User: The target is GNAT superfamily N-acetyltransferase from Nesterenkonia: MCPHPIRVRTAALDEAAALAVVQNTSWRQTYSSLLSERFYDDEALAARVRMWEHSLGDDRLTIRVAEAAGAPVGVALAGPALGEDAVREEQLFILYVLAAWHGTGAGPALLQAVLGDRPAQLWVAAENPRAVRFYAREGFRADGAELIDHDADDLREIRMIR
The starting minibinder, our first reference, is: MRRRRRRRRSREAAFERALEDFKEELREALRRRREAGGEGAEEAAEEIYEIFDEYVRYFYRNFGAPPDYVAFIFLKTLAEE

Modelled complex:
Amino acid sequence: MCPHPIRVRTAALDEAAALAVVQNTSWRQTYSSLLSERFYDDEALAARVRMWEHSLGDDRLTIRVAEAAGAPVGVALAGPALGEDAVREEQLFILYVLAAWHGTGAGPALLQAVLGDRPAQLWVAAENPRAVRFYAREGFRADGAELIDHDADDLREIRMIR
Amino acid sequence: MRRRRRRRRSREAAFERALEDFKEELREALRRRREAGGEGAEEAAEEIYEIFDEYVRYFYRNFGAPPDYVAFIFLKTLAEE
């Protein structure tokens, strides 16, 4: 199917289920060889719906949706950077674009919609070079901070800042 | 200055405690769901999601953690049980 023009809009308060489906699908496309089907079953979807309900209800968070032909194809979530080690006022928490829509400008449009050109920080898996390259093109660079998360299979994350 | 080392150690310690609390509460609720059988299973399932809701808010408020991370830990814990 040929891509339709991308529109980016504010997420509606009643969209938690649709956003959970976008997230679920993006995770399956990204992690299917690493994670069991329990990460995508009805129980997992229900948890994701609750996550989005919480986020949509928080006035401090900015949530934008990329839409093509009336269907959500991507989502971004940004808000105040919290925690004592924050080096920026804002943080990008989530940016997902369904695989069929990679390279269409949806990612940059979502990032612009949640953060504009403002300074921000984010954490990204060091072993996700596609994401690292995307953020680098958007003006972010690693600042040297790293985390190793032993509760997430020793996942190494790097902080990137703009 | 000690900003990076102090923040990393303090953040790691408090964060690790919160993760252990989350996982312990979740595992206990999962055990109750298994033991409840048919009639109690819906109440036990609601308890599991109430724990998730509380910790999504707690991790964001106290650590600025992405909701996606809390969802990952939740699902990983479910998969391991």
């Amino acid at each position: 199917m040929c891509p339709h023009p991308i529109r980016v809009r504010t997420a509606a308060l009643d969209e938690a289920a649709a956003l959970a489906v976008v997230q679920n699908t993006s995770w399956r496309q990204t992690y299917s060889s690493l994670l069991s089907e329990r990460f995508y079953d009805d129980e997992a979807l229900a948890a994701r719906v609750r996550m989005w309900e919480h986020s949509l209800g928080d006035d401090r968070l900015t949530i934008r949706v990329a839409e093509a032909a009336g269907a959500p194809v991507g989502v971004a979530l940004a808000g105040p950077a919290l925690g004592e080690d924050a080096v920026r006022e804002e943080q990008l928490f989530i940016l997902y674009v369904l695989a069929a829509w990679h390279g269409t400008g949806a990612g940059p449009a979502l990032l612009q919609a949640v953060l504009g050109d403002r300074p921000a920080q984010l954490w990204v898996a060091a072993e996700n070079p596609r994401a690292v390259r995307f953020y680098a093109r958007e003006g972010f660079r690693a600042d040297g901070a790293e985390l190793i998360d032993h509760d997430a299979d020793d996942l190494r994350e790097i902080r990137m800042i703009r | 200055m000690r900003r990076r080392r102090r923040r990393r150690r303090s953040r790691e310690a408090a964060f690790e405690r919160a993760l252990e609390d989350f996982k312990e509460e979740l595992r206990e609720a999962l055990r109750r769901r298994r033991e409840a059988g048919g009639e109690g299973a819906e109440e036990a399932a609601e308890e599991i999601y109430e724990i998730f809701d509380e910790y999504v808010r707690y991790f964001y408020r106290n650590f600025g953690a992405p909701p996606d991370y809390v969802a990952f830990i939740f699902l990983k814990t479910l998969a391991e049980e």
Nobody has measured binding here: the structures and the effects we discuss are all outputs of a structure prediction model. What does E16K/A79E do, with position 16 in the binder's first helix and 79 in its third?

Reply: The pair brings a large predicted gain, so this candidate becomes the reference. Ala79 only grazes the target's Arg38 and Phe39, whereas Glu79 forms a hydrogen bond with the target's Ser36. Residue 16 has no steady contact before or after. The binder's Asp53 loses its salt bridge to the target's Arg50, while Pro67 gains contact with Ile94. The new polar contact at 79 may help, but the two substitutions were not separated.

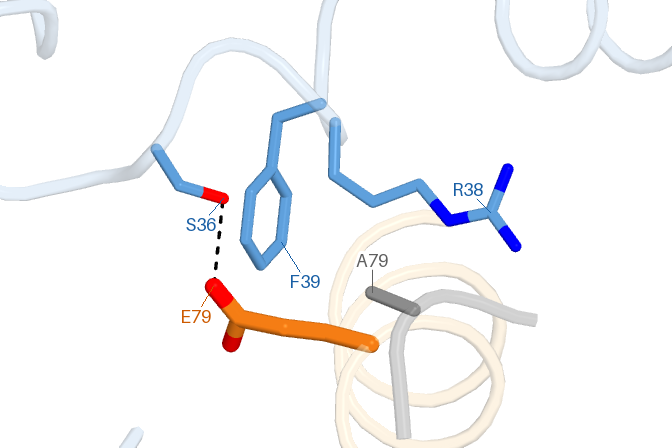
A79E, with the old side chain in gray, the new one in orange and the target's Ser36, Arg38 and Phe39 in blue. Dashes in these pictures mark polar contacts in a single prediction; the description keeps to bonds found in a majority of the models.

User: Starting from that reference, what about E12R/P67V/E81D? Position 12 is in helix 1, 67 opens helix 3, and 81 is the C-terminal residue.

Reply: This candidate is far less likely to bind, by the model, and the reference stands. Pro67 rests against the target's Met51, Phe93 and Ile94, while Glu12 and Glu81 touch nothing steadily. With all three changed, the model finds no reliable placement, so there are no new contacts to compare. Losing proline's rigid shape at 67 is a possible cause, though the trial cannot single it out.

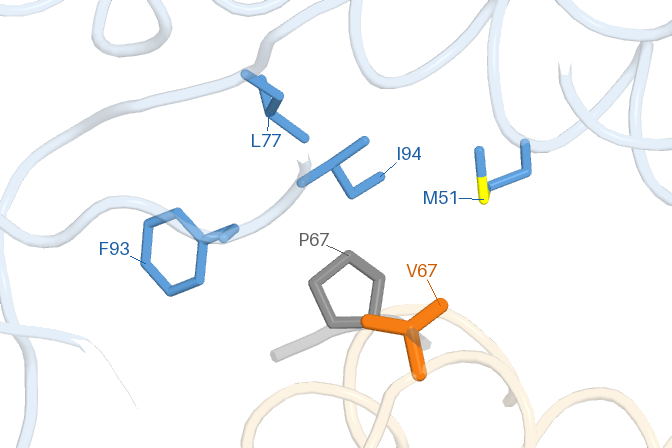
P67V, with the target's Met51, Leu77, Phe93 and Ile94.

User: And Y60R/P67V/E79A, with position 60 near the end of helix 2?

Reply: Predicted affinity is much lower, and the reference is unchanged. Tyr60 packs on the target's Leu82 and Phe93 and hydrogen-bonds to the backbone of Pro80; Pro67 sits on Met51, Phe93 and Ile94; Glu79 bonds to Ser36. The variant again has no dependable pose. Three contacting residues change at once, so blame cannot be assigned, but P67V is common to this candidate and the previous one.

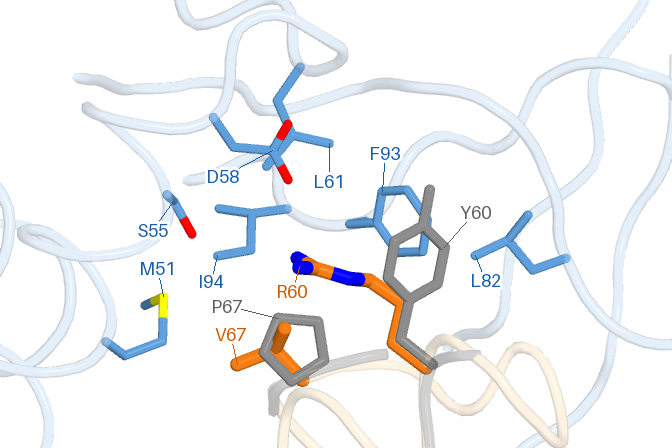
Y60R and P67V, with the target's Met51, Ser55, Asp58, Leu61, Leu82, Phe93 and Ile94.

User: Next, Y49F/A71F, in helices 2 and 3?

Reply: It is computed to be strongly unfavorable, so the reference stays. Tyr49 lies on the target's Glu43, Ala46 and Ala47; Phe49 keeps those contacts and adds Arg50. Ala71 has no steady contact, but Phe71 presses on Trp27, Ala47 and Arg48, and the binder's Phe52 loses Ala47. Perhaps the bulk of Phe71 disturbs the packing around it; the contacts alone do not prove that.

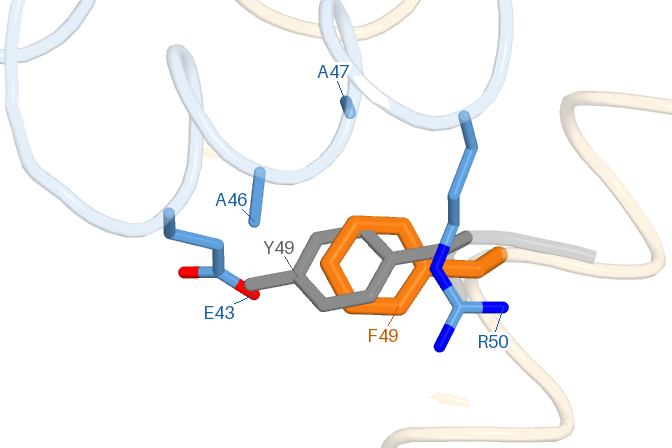
Y49F, with the target's Glu43, Ala46, Ala47 and Arg50.

User: What happens with E12R/Y60R/E80N, where 80 is at the end of helix 3?

Reply: This candidate is more likely to bind, by the model, and becomes the reference. Arg12 forms a salt bridge with the target's Asp149, where Glu12 had no steady partner. Arg60 gives up Tyr60's hydrogen bond and its contact with Leu82, but keeps Phe93 and gains a salt bridge to Asp58. Asn80 makes no steady contact. In exchange, Lys23 loses its salt bridge to Asp149. Placing positive charge beside target acids plausibly helps, though the credit is shared.

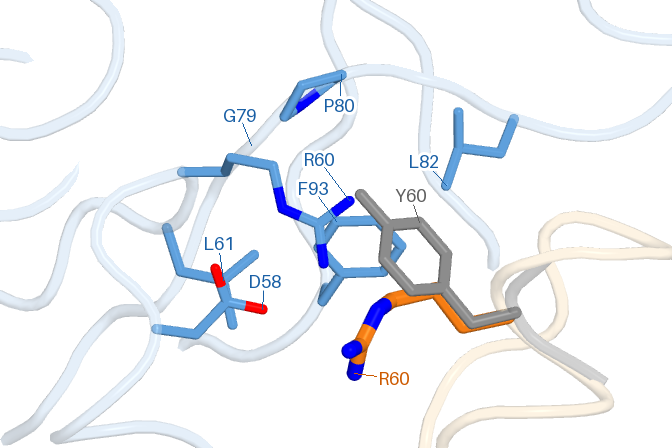
Y60R, with the target's Asp58, Arg60, Leu61, Gly79, Pro80, Leu82 and Phe93.

User: With Arg12, Arg60 and Asn80 now in the reference, how does F52L/P66G fare? One is in helix 2, the other in the loop before helix 3.

Reply: It is predicted to destabilize the complex severely, and the reference holds. Phe52 packs on the target's Ala47, which Leu52 hardly reaches. Pro66 leans on Trp123, while Gly66 has only a slight contact with Phe93. The binder's Glu50 also loses its salt bridge to the target's Arg50, and Asp53 loses contact with that same arginine. Both new side chains are smaller, which probably leaves the interface less well filled.

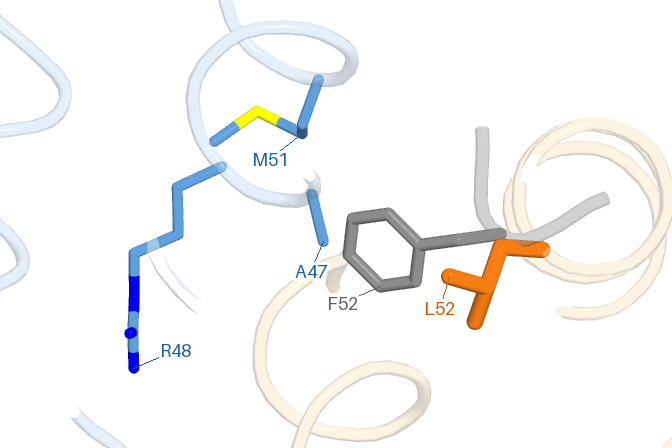
F52L, with the target's Ala47, Arg48 and Met51.

User: Then F74R/L75Q, both in helix 3?

Reply: There is a large predicted loss, and the reference remains. Phe74 packs on the target's Ala47, and Leu75 on Phe39 and Ala44. The variant has no trustworthy pose. Both substitutions put polar groups where greasy side chains meet largely nonpolar surface, a likely reason for the loss, though not one that can be divided between them.

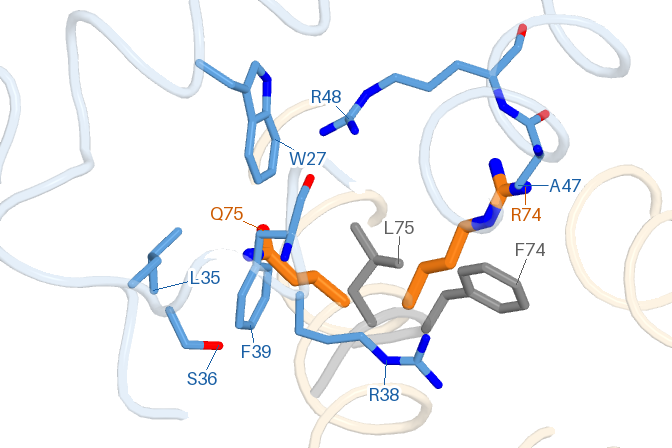
F74R and L75Q, laid onto the earlier design's pose, with the target's Trp27, Leu35, Ser36, Arg38, Phe39, Ala47 and Arg48.

User: How about R33I/D53N, in helices 1 and 2?

Reply: The model rates this candidate far less likely to bind, so it is not adopted. Arg33 has a salt bridge to the target's Glu43, despite lying near the like-charged Arg38. Asp53 packs on Arg50 and His54 and hydrogen-bonds to the latter. Once both are replaced, the docking is no longer predicted with confidence. Each substitution removes a charge facing a polar or charged partner, which may explain the result jointly.

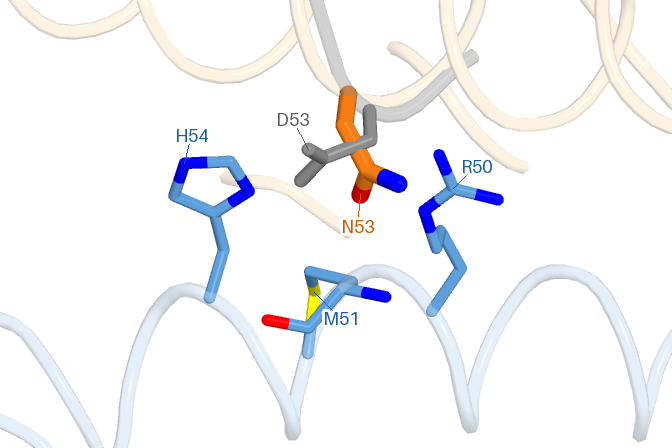
D53N, laid onto the earlier design's pose, with the target's Arg50, Met51 and His54.

User: And R12E/L19K, both in helix 1?

Reply: Predicted affinity is essentially unchanged, so the reference keeps Arg12 and Leu19. Glu12 gives up the salt bridge to the target's Asp149 and packs on Ile148 instead. Lys19, replacing a leucine without steady contacts, forms salt bridges with Asp149, Asp151 and Asp154. One positive charge seems to stand in for the other on this acidic patch.

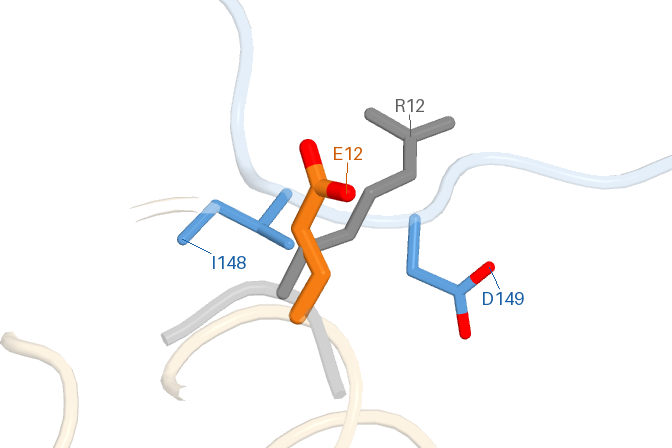
R12E, with the target's Ile148 and Asp149.

User: What does F15E/D53G/E79W do across the three helices?

Reply: It is computed to be highly unfavorable, and the reference is kept. Phe15 packs on the target's Leu147, Asp53 on Arg50 and His54, and Glu79 on Arg38 while bonding to Ser36. The variant yields no credible pose. Glycine removes Asp53's side chain altogether, so its contacts must go, but the other two substitutions could matter just as much.

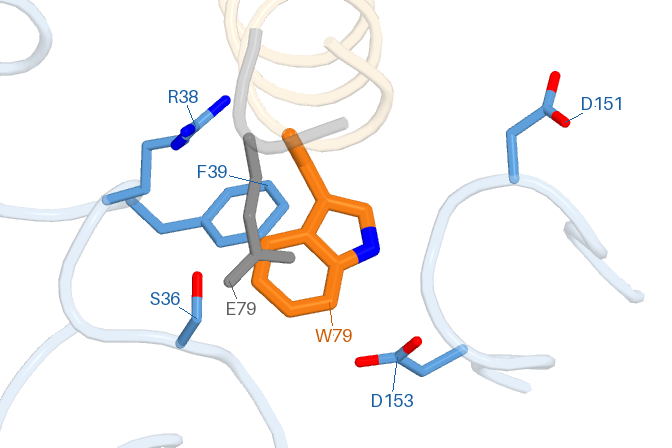
E79W, with the target's Ser36, Arg38, Phe39, Asp151 and Asp153.

User: Does L19Q/L75Y behave differently?

Reply: No, the candidate is predicted to bind far less well, and the reference stays. Yet Tyr75 keeps Leu75's contacts with the target's Phe39 and Ala44, and adds packing and a hydrogen bond to Arg48. Residue 19 lacks steady contact either way. The listed contacts do not explain the loss; tyrosine's extra size may fit poorly there, but that is only a guess.

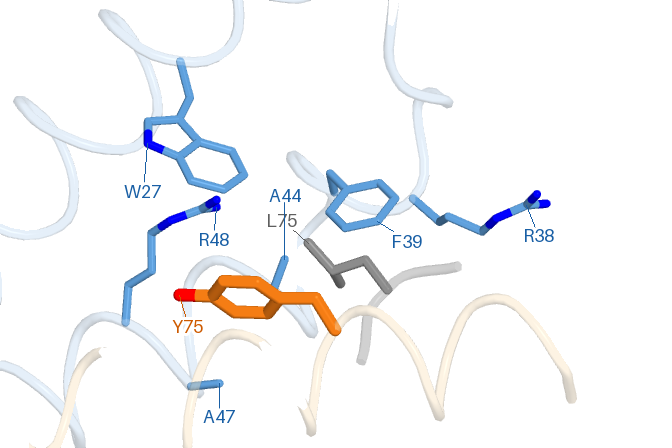
L75Y, with the target's Trp27, Arg38, Phe39, Ala44, Ala47 and Arg48.

User: What if position 79 returns to alanine, in E79A/E81D?

Reply: That is a predicted gain, and the candidate becomes the reference. Ala79 loses the hydrogen bond to the target's Ser36 but packs on Arg38 and Phe39; Asp81 touches nothing steadily. The whole pose shifts: Arg12 gains a salt bridge to Asp85 as Arg11 loses its own, and Phe15 leaves Leu147. Glu79 therefore seems dispensable in this context, though the shift makes the cause hard to pin down.

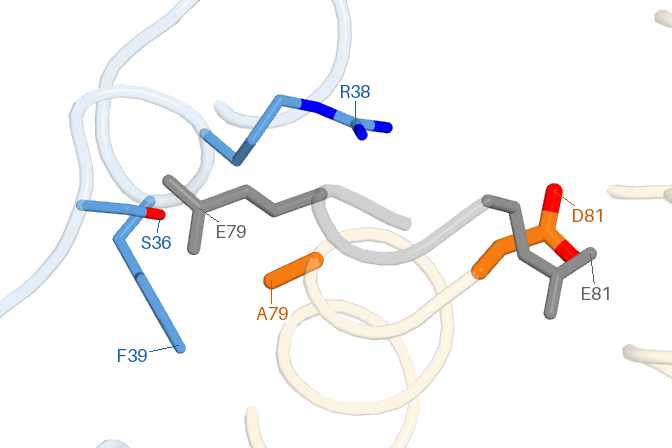
E79A and E81D, with the target's Ser36, Arg38 and Phe39.

User: From this new reference, how does A13R/D68L do, in helix 1 and early helix 3?

Reply: It is less likely to bind, by the model, so the reference stands. Asp68 packs on the target's Ile94, and Leu68 adds Met51 and Phe93. Meanwhile Pro67 loses Met51, Phe72 loses Phe39 and Arg12 loses Glu84. Arg13 finds no steady partner. Leucine's new greasy contacts may come at its neighbors' expense.

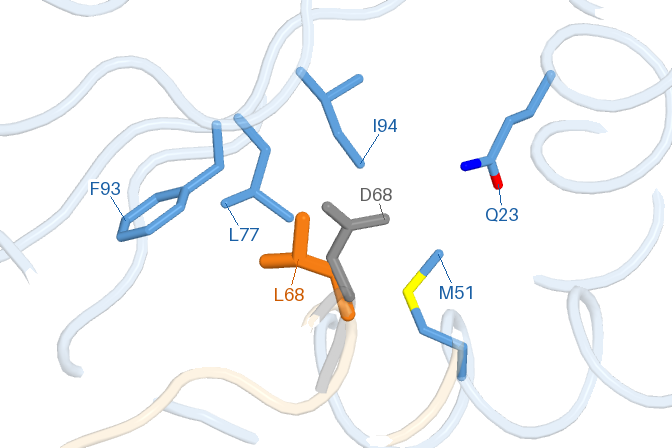
D68L, with the target's Gln23, Met51, Leu77, Phe93 and Ile94.

User: And D68L beside different partners, in R5Q/R7G/D68L?

Reply: Again there is a predicted loss, and the reference does not change. Leu68 packs on the target's Phe93 and Ile94, but Pro67 again loses Met51 and Arg12 loses Glu84. Residues 5 and 7, near the start of helix 1, have no steady contact in either version. D68L is the shared element of two losing candidates, which raises suspicion without isolating it.

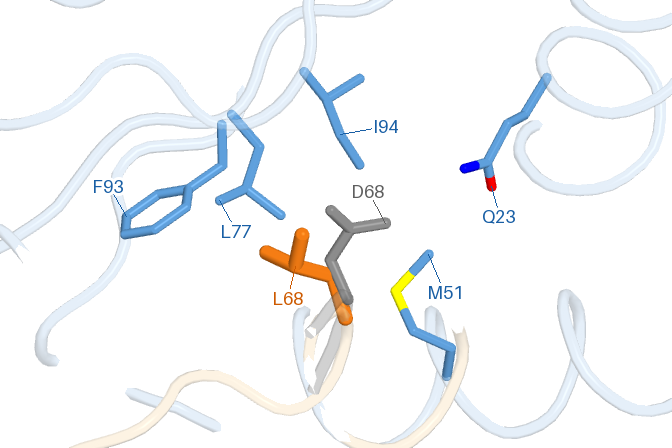
D68L, here alongside R5Q and R7G, with the target's Gln23, Met51, Leu77, Phe93 and Ile94.

User: What about D53N/L78W, in helices 2 and 3?

Reply: The pair is predicted to destabilize the complex badly, and the reference is retained. Asp53 has a salt bridge to the target's Arg50 and a hydrogen bond to His54. Leu78 packs on Glu43, and its backbone hydrogen-bonds to Arg38. The variant has no confidently predicted pose. Asparagine cannot supply Asp53's negative charge and tryptophan is much bulkier than leucine, so either could contribute.

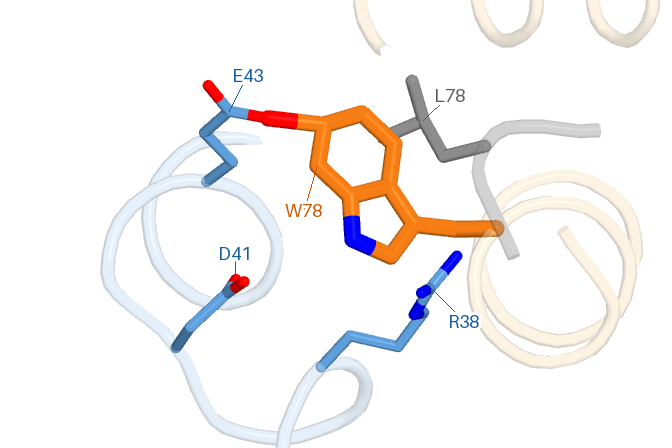
L78W, with the target's Arg38, Asp41 and Glu43.

User: Which design is best overall, then?

Reply: The reference from E79A/E81D, with a large predicted gain over the start. It carries E12R, E16K, Y60R, E80N and E81D, with Ala79 as in the start: MRRRRRRRRSRRAAFKRALEDFKEELREALRRRREAGGEGAEEAAEEIYEIFDEYVRYFRRNFGAPPDYVAFIFLKTLAND

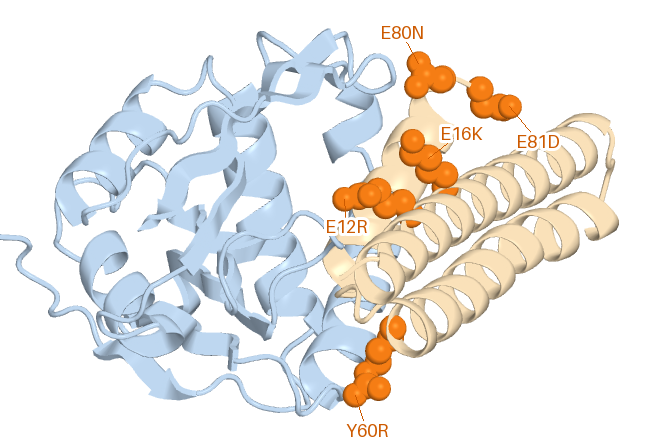
The whole final complex, with the target in pale blue, the binder in pale orange and the side chains that differ from the start as orange spheres.

User: So what does this target want from a binder?

Reply: The predictions favor a nonpolar core from helices 2 and 3. Phe52, Phe72, Phe74, Leu75 and Leu78 cover a surface that includes the target's Trp27, Phe39, Ala44, Ala47 and Met51. Shrinking Phe52, making 74 and 75 polar, or enlarging 75 or 78 appears only in losing candidates, always with a partner substitution. Pro67, against Met51, is also best kept, since both candidates with valine there fail.

Charge matters around that core. An acid at 53 suits the target's Arg50 and His54; asparagine and glycine there occur only in large predicted losses. Arg33 pairs with Glu43. Basic side chains at 12, 23, 60 and 76 suit the target's acids, including Asp58, Asp85, Asp149 and Asp151, although R12E was tolerated alongside L19K. Keep Asp68 rather than leucine. Position 79 accepts alanine or glutamate in improved candidates, while tryptophan is seen only in a failed combination. Because substitutions came in groups, these remain leanings rather than proven rules.